Client: What is the target?

Consultant: It is small ribosomal subunit protein bS20 from Phycisphaerae, or possibly one domain of it. The site is mostly helical, with a short acidic loop at one edge.

Client: The target sequence is: MALPNNESTKKRVRQTVRRTALNRWRKLRLKTQTQTFESSLRGDDVGEATTQFRRLCRVLDKMSHTPILHRNTAARRKARMHARLKAMQEAAAA

My starting antibody Fv is: VH: EVKLLESGGGLVKPGGSLKLSCTASGIMFSTAEASWVRQIPEKRLEWVASITKDGNLYYPDSVAGRFTISRDNVRNILYLQMSSLRSEDTALYYCARGSSMDYWGQGTLVTVSS VL: DIVMTQAAFSNPVTLGTSASISCRSTKSVVDSYGDTPFYWYLQKPGQSPQLLIYQGSYRYSGVPNRFSSSGSGTDFTLRISRVEAEDVGVYYCAQSVNNRVTFGGGTKLEIK

A model of the two together, with the target as the first chain:
Amino acid sequence: MALPNNESTKKRVRQTVRRTALNRWRKLRLKTQTQTFESSLRGDDVGEATTQFRRLCRVLDKMSHTPILHRNTAARRKARMHARLKAMQEAAAA
Amino acid sequence: EVKLLESGGGLVKPGGSLKLSCTASGIMFSTAEASWVRQIPEKRLEWVASITKDGNLYYPDSVAGRFTISRDNVRNILYLQMSSLRSEDTALYYCARGSSMDYWGQGTLVTVSS
Amino acid sequence: DIVMTQAAFSNPVTLGTSASISCRSTKSVVDSYGDTPFYWYLQKPGQSPQLLIYQGSYRYSGVPNRFSSSGSGTDFTLRISRVEAEDVGVYYCAQSVNNRVTFGGGTKLEIK
């Protein structure tokens, strides 16, 4: 007689746990880089803020290929964050 | 208005020492990278020291062990301590502030001559 | 260290025409974070250097849009459209990969 297929169920649970952990890490990486950029906007070094903006854009693009972020949302966030960087640049010139 | 002003340059004999200062108004040295860059008139620019926001120090091989960058965050002053000076250290010394060196002072002249 | 190479002189240009200044590096100026710590500075006669371009291709605050930088990795070009008399001076490229800064030798822009 065939044994119950408990190994197929256990494998599916393990895959779900790994997938959930990966998506949590992705969200944290995006949150962390967003906070780092926002902190740089409060500083007075436009070069640092530009560096963190470029890093944030790379993270947004990377995450837009994953389930945690739609690419239209990534594009909108990049546009908003670019506008904030531009405002900082203009304030420094004034 | 942001202003950086170097001082402490002058004539010194080979083997001597000199300490340069850079005062800042309108910005703080504690919140960004700061650097010293030197220039022989109408010649290339040469970076000689940097201090990061976190306090890490960087130097080219040409001055390593002879020059020390430091800053006083309370007084908002950047320093360059130079020792074992050589004739090739003769230059106009600028302080610069920011990771992209977006602020520069006017420079202070150091002459190393017998 | 990464060596930055520029020609010492550009061809003299007529006011209102375009100029290009080249800079080459011995290694890629793209760092391990994927950033491009590459810069252009102008030193006008009798003045301190002033920042024009930072982080590869960003124009600094107050720099006219007739200045632009293009290129990648080891080869960069600063373009100046509609050259004005105020653009005379020496143009330096620079990089700061791994917190070790090197400048090019400078390129003098001359007006005919």

Where does it sit?

Consultant: Numbering runs sequentially along each chain, not by an antibody scheme. The heavy chain meets the target's loop residues D44 and D45. The light chain lies across the helical surface, including target T50, T51, R54, R55, R58 and Q89. Every structure here, and every gain or loss in binding, is computed rather than measured.

Client: Is heavy R97N/S99R better, worse or the same for binding, compared with the start?

Consultant: It is predicted to be worse, so the start remains the running best. In CDR-H3, R97 makes a salt bridge with target D44 and hydrogen-bonds to its backbone, while S99 hydrogen-bonds to D45 and the E48 backbone. The variant has no reliable placement on the target. Asparagine lacks the charge and arginine may be too large for the serine's spot, but either could be responsible.

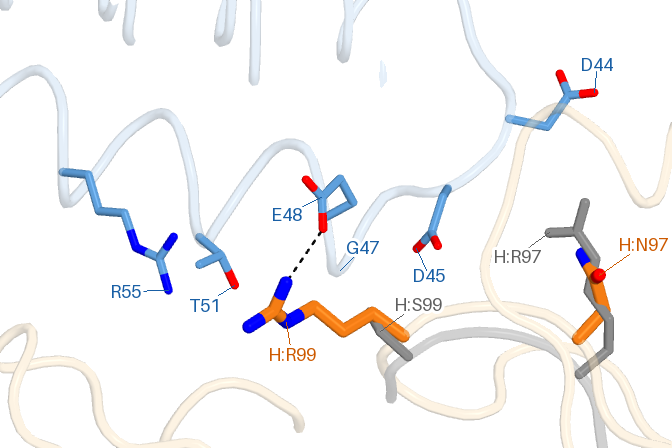
Heavy R97N/S99R near target D44, D45 and E48, with old side chains gray, new ones orange and target residues blue. Dashes in these pictures mark polar contacts in a single prediction; some don't hold up in repeat predictions, and the text doesn't count them.

Client: Is heavy S99G/S100K favourable or unfavourable?

Consultant: Strongly unfavourable, by prediction, and no dependable binding geometry emerges. Glycine removes the hydroxyl of S99 and may loosen CDR-H3. Lysine puts a long, charged side chain where S100 only grazes target G47.

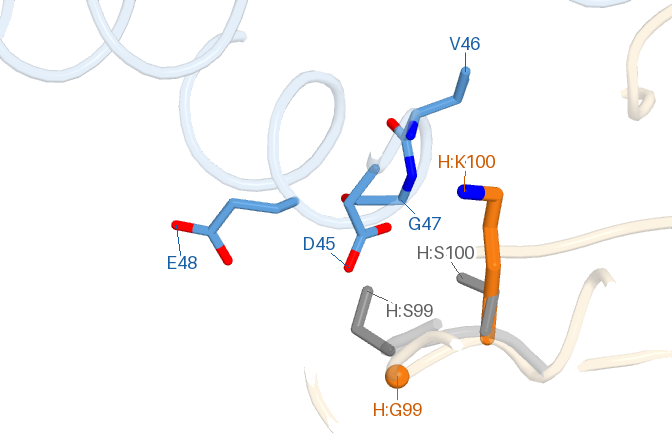
Heavy S99G/S100K laid onto the earlier design's pose, beside target D45, V46, G47 and E48.

Client: Is heavy S99A alone an upgrade over the running best?

Consultant: No, it's a predicted downgrade. Alanine keeps the backbone hydrogen bond to target D45 but loses the side-chain bonds to D45 and the E48 backbone. Light Y54 also loses contact with target V46. Since the replacement removes only a hydroxyl, that small polar group appears to matter.

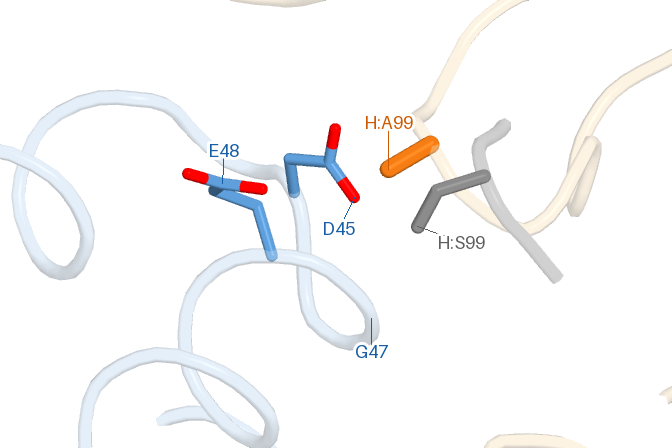
Heavy S99A with target D45, G47 and E48.

Client: How does heavy R97D compare with the running best?

Consultant: It is predicted to bind far worse, and its position on the target is uncertain. The arginine that pairs with target D44 becomes an acid beside both D44 and D45, probably turning attraction into repulsion.

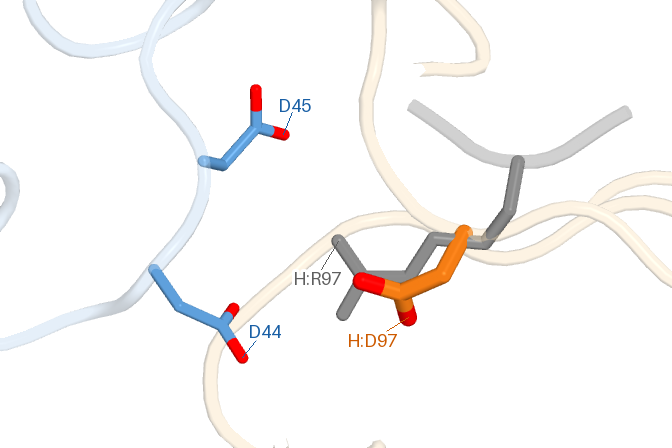
Heavy R97D with target D44 and D45.

Client: Would you call heavy S100R with light D35L/Y58R favourable?

Consultant: No, the prediction is very unfavourable, with no trustworthy pose. Light D35 in CDR-L1 forms salt bridges with target R55 and R58, which leucine cannot do. Light Y58 in CDR-L2 rests against target T50 and R54, where arginine would bring like charges together. Heavy position 100 also becomes much larger, so the blame cannot be divided.

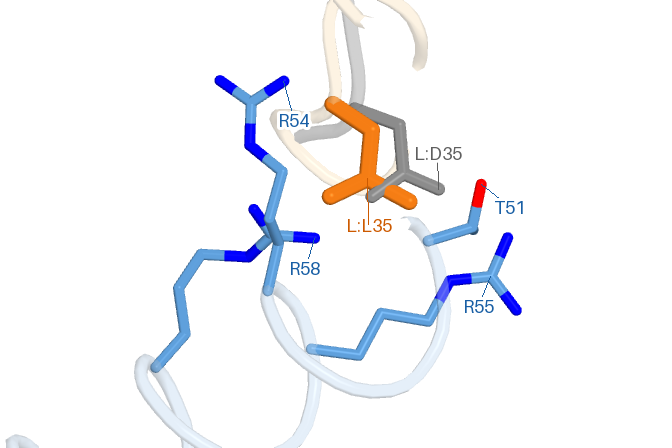
Light D35L laid onto the earlier design's pose, near target T51, R54, R55 and R58.

Client: Does heavy D102S with light F38L upgrade the design?

Consultant: No, it computes as a downgrade. Neither position holds a steady target contact before or after. Elsewhere, light D35 gains a salt bridge with target R54 and light Y60 meets V46, while heavy R97 loses its hydrogen bond to the D44 backbone. The effect may be indirect, through the shape of the loops.

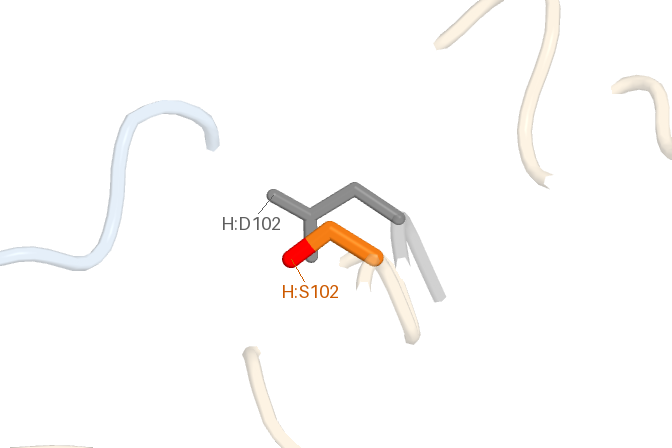
Heavy D102S, with no target residue close enough to be drawn.

Client: Is heavy S99A with light Y33V/D35N better, worse or the same?

Consultant: Much worse, as modelled, and the complex is poorly defined. Light Y33 lies against target R55, with its backbone hydrogen-bonded to R58, and valine shortens that side chain. Asparagine keeps the size of D35 but drops the charge behind its salt bridges. Adding these to the already costly S99A may weaken both chains' hold at once.

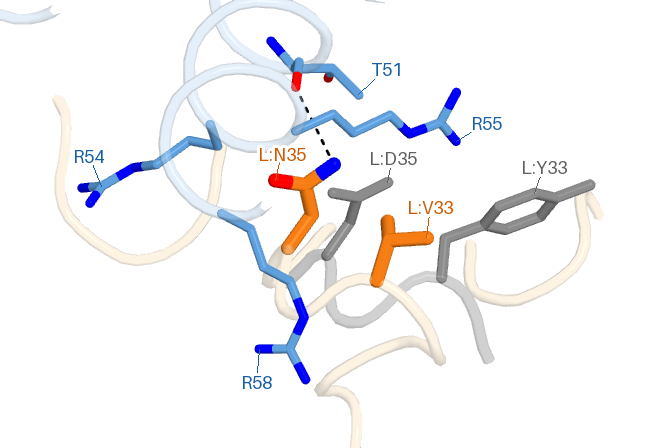
Light Y33V/D35N near target T51, R54, R55 and R58.

Client: Is heavy M28N/S99R/S100Q favourable or unfavourable for binding?

Consultant: It is expected to be highly unfavourable. M28 in CDR-H1 only brushes target D44, and S100 only brushes G47, but the hydrogen-bonding S99 goes too. No convincing pose remains. Arginine might seem suited to the nearby acids, yet both variants carrying it at position 99 fare poorly, perhaps for lack of room.

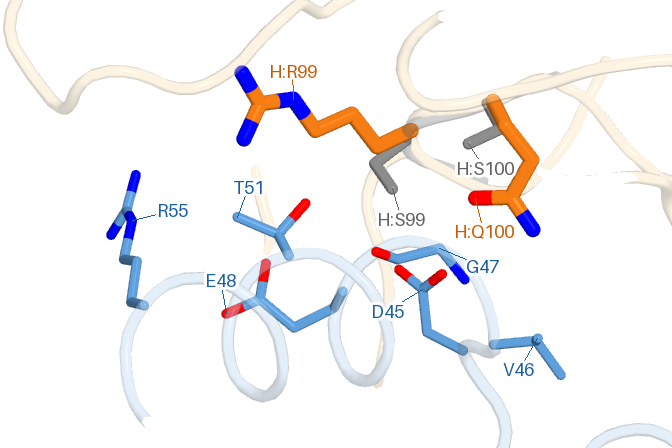
Heavy S99R/S100Q near target D45, V46, G47 and E48.

Client: Is heavy E33P with light S61M an upgrade?

Consultant: Yes, it's a predicted upgrade, and it becomes the running best. Heavy E33 in CDR-H1 has no steady target contact, and proline just reaches target D45. Removing a negative charge near that acidic loop plausibly helps. Light S61 in CDR-L2 hydrogen-bonds to the target's Q89 backbone and touches A93. Methionine trades that bond for broader packing against Q89, E90 and A93. Either replacement could supply the gain.

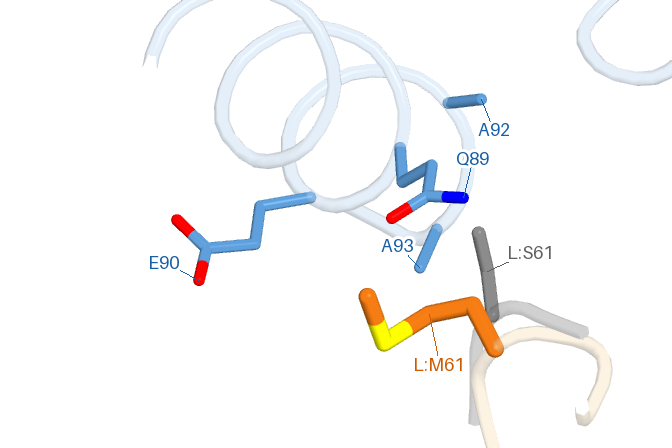
Light S61M with target Q89, E90, A92 and A93.

Client: How does heavy M28S with light Y54G/M61V compare with that running best?

Consultant: It is predicted to be better, and all three replacements carry forward. Heavy position 28 still only skims target D44. Light V61 packs against Q89 and hydrogen-bonds to it through its own backbone. Glycine at light framework position 54 gives up the tyrosine's packing on G47 and T50 and its hydrogen bonds to T50 and Q89.

Meanwhile, light Q55 gains packing on target T51, and light Y58 leaves R54 to pack against and hydrogen-bond with H82. Removing the bulky ring may let CDR-L2 settle differently, though the three replacements cannot be judged separately.

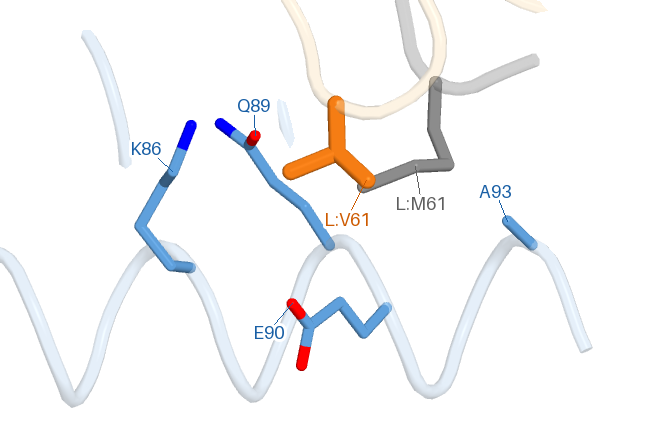
Light M61V with target K86, Q89, E90 and A93.

Client: Is heavy R97H favourable?

Consultant: It looks unfavourable in the prediction. Arginine gives target D44 a salt bridge, a hydrogen bond and packing, whereas the shorter, mostly neutral histidine hardly reaches it. New hydrogen bonds from heavy E1, S28 and D102 to target A94, D44 and G47, respectively, do not make up the loss.

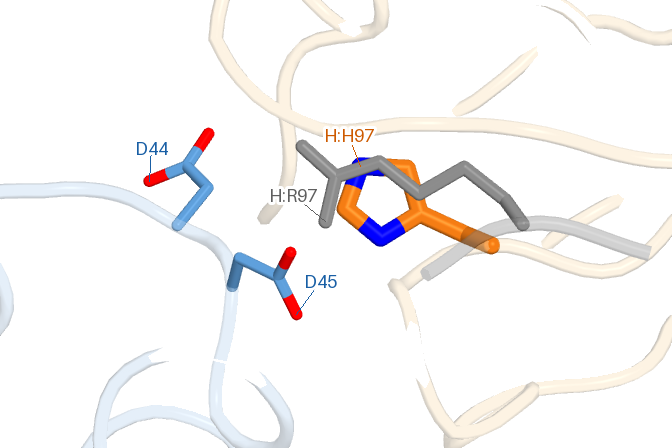
Heavy R97H with target D44 and D45.

Client: Is heavy T31H/R97K an upgrade over the running best?

Consultant: No, a downgrade is predicted. T31 in CDR-H1 hydrogen-bonds to target D44, and histidine makes no lasting contact. Lysine keeps the positive charge but has only a glancing contact with D44. Light Y58 gains a hydrogen bond to target Q89, which is not enough. Arginine's reach and forked tip may matter beyond its charge, although T31H clouds that inference.

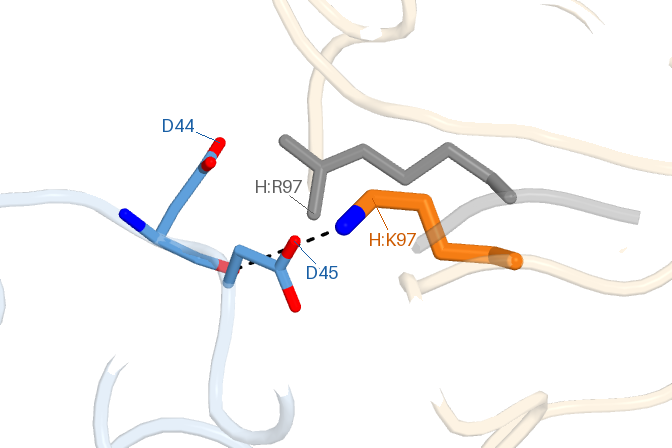
Heavy R97K with target D44 and D45.

Client: Is heavy R97H with light S57Y/Y58Q better, worse or the same?

Consultant: Far worse, computationally. Histidine again lets go of most contact with target D44. Light S57 grazes R54, and tyrosine there finds no steady partner. Light Y58 packs against T50, H82 and L85 and hydrogen-bonds to H82, while glutamine keeps only T50.

Light Q55 also loses its packing on T50 and T51, and light V61 loses its Q89 hydrogen bond while gaining contact with A93. The drop exceeds that for R97H alone, so the light replacements probably add to the harm.

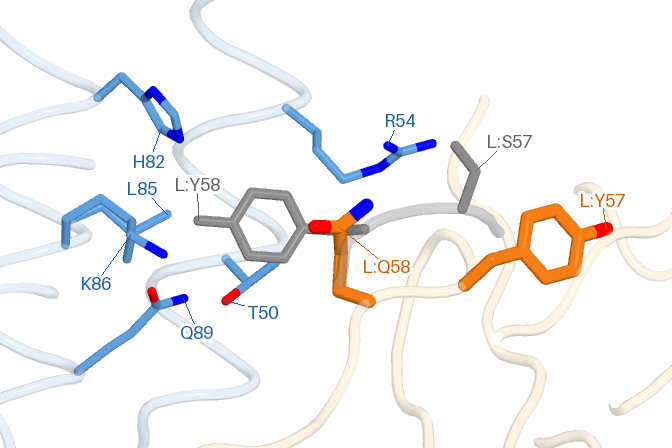
Light S57Y/Y58Q near target T50, R54, H82, L85 and Q89.

Client: What about heavy S100Y with light D35R, favourable or unfavourable?

Consultant: Very unfavourable, according to the prediction, which finds no settled pose. Arginine replaces the acid that pairs with target R55 and R58, so repulsion is likely. Tyrosine may also crowd the spot beside target G47.

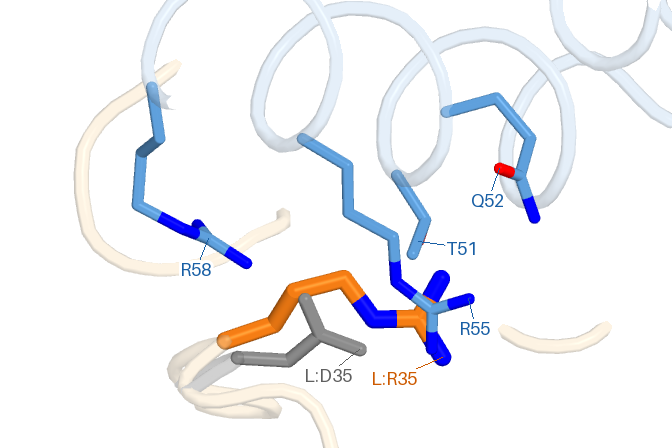
Light D35R laid onto the earlier design's pose, near target T51, Q52, R55 and R58.

Client: Is light Y33I an upgrade?

Consultant: Yes, it's a computed upgrade and the new running best. Tyrosine's packing on target R55 and the backbone hydrogen bond to R58 give way to faint contact with both, so the local contacts don't explain the gain. Elsewhere, light Q55 gains a hydrogen bond to the target's G47 backbone and light Y60 packs against Q89. The light chain may simply sit better overall.

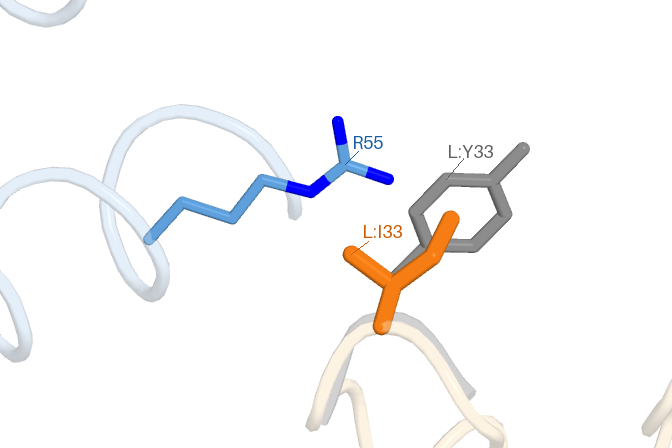
Light Y33I with target R55.

Client: How does heavy P33E with light I33Y compare?

Consultant: It is predicted to be far worse. Both positions return to their starting residues. Light Y33 regains its contacts with target R55 and R58, but the new contacts of light Q55 and Y60 disappear. Heavy E33, like proline, only just meets target D45, but it brings a like charge. The size of the drop suggests that proline contributes, beyond the benefit of isoleucine.

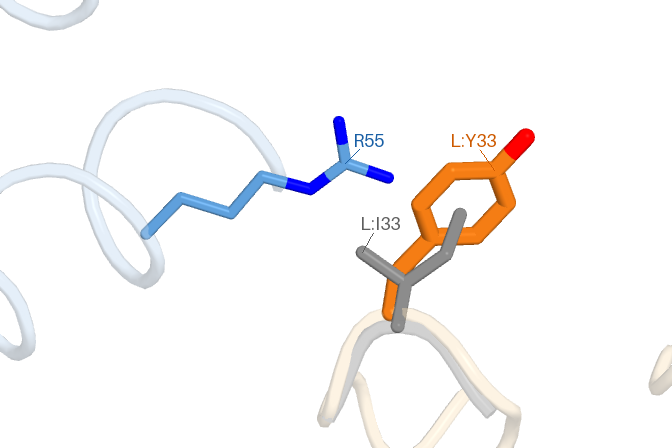
Light I33Y with target R55.

Client: Is heavy S28N with light G34Y favourable for binding?

Consultant: No, it is modelled as strongly unfavourable, and the variant cannot be placed with confidence. Heavy S28 has only marginal contact with target D44, whereas the backbone of light G34 hydrogen-bonds to R58. Tyrosine could crowd that contact or distort CDR-L1, though the asparagine may share the blame.

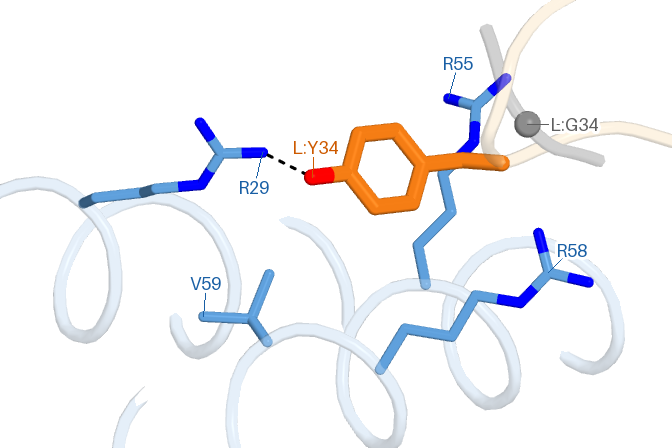
Light G34Y near target R29, R55, R58 and V59.

Client: Which design is best overall?

Consultant: The one carrying heavy M28S/E33P and light Y33I/Y54G/S61V. It is predicted to bind far better than the start, and its interface is modelled with confidence. Its sequence is: VH: EVKLLESGGGLVKPGGSLKLSCTASGISFSTAPASWVRQIPEKRLEWVASITKDGNLYYPDSVAGRFTISRDNVRNILYLQMSSLRSEDTALYYCARGSSMDYWGQGTLVTVSS VL: DIVMTQAAFSNPVTLGTSASISCRSTKSVVDSIGDTPFYWYLQKPGQSPQLLIGQGSYRYVGVPNRFSSSGSGTDFTLRISRVEAEDVGVYYCAQSVNNRVTFGGGTKLEIK

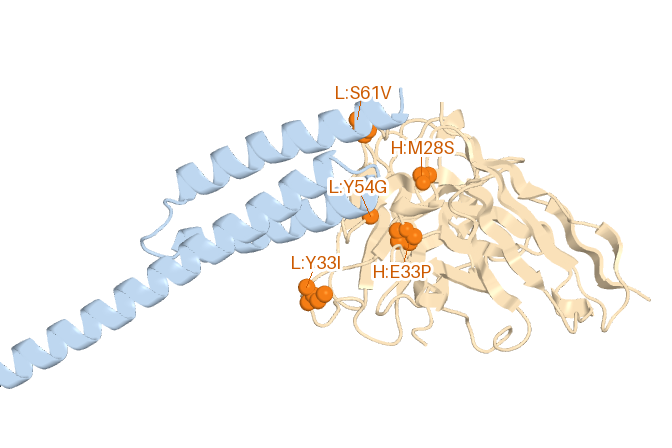
The final complex, with the target pale blue, the binder pale orange and side chains that differ from the start as orange spheres.

Client: What does this target want from a binder?

Consultant: The predictions favour matching each charged patch with its opposite. At the acidic loop, that means arginine at heavy 97 for target D44, supported by heavy T31, and a small hydroxyl at heavy 99 for D45 and the E48 backbone. At target R55 and R58, they favour an acid at light 35 beside glycine at light 34, though those positions change only in combinations.

Between the helices, they favour the aromatic light Y58 against target T50, F53, H82, L85 and Q89. Light Q55 hydrogen-bonds to T51 and the G47 backbone, while light Y60 and V61 pack around Q89. Isoleucine is preferred to tyrosine at light 33, and proline at heavy 33 and glycine at light 54 belong to favoured combinations.

The predictions argue against replacing heavy R97 or S99, enlarging heavy S100 or light G34, and removing or reversing the charge of light D35. They also caution against keeping a residue just for its contacts, since the best design gives up two contacting tyrosines while CDR-L2 gains contacts along the helices.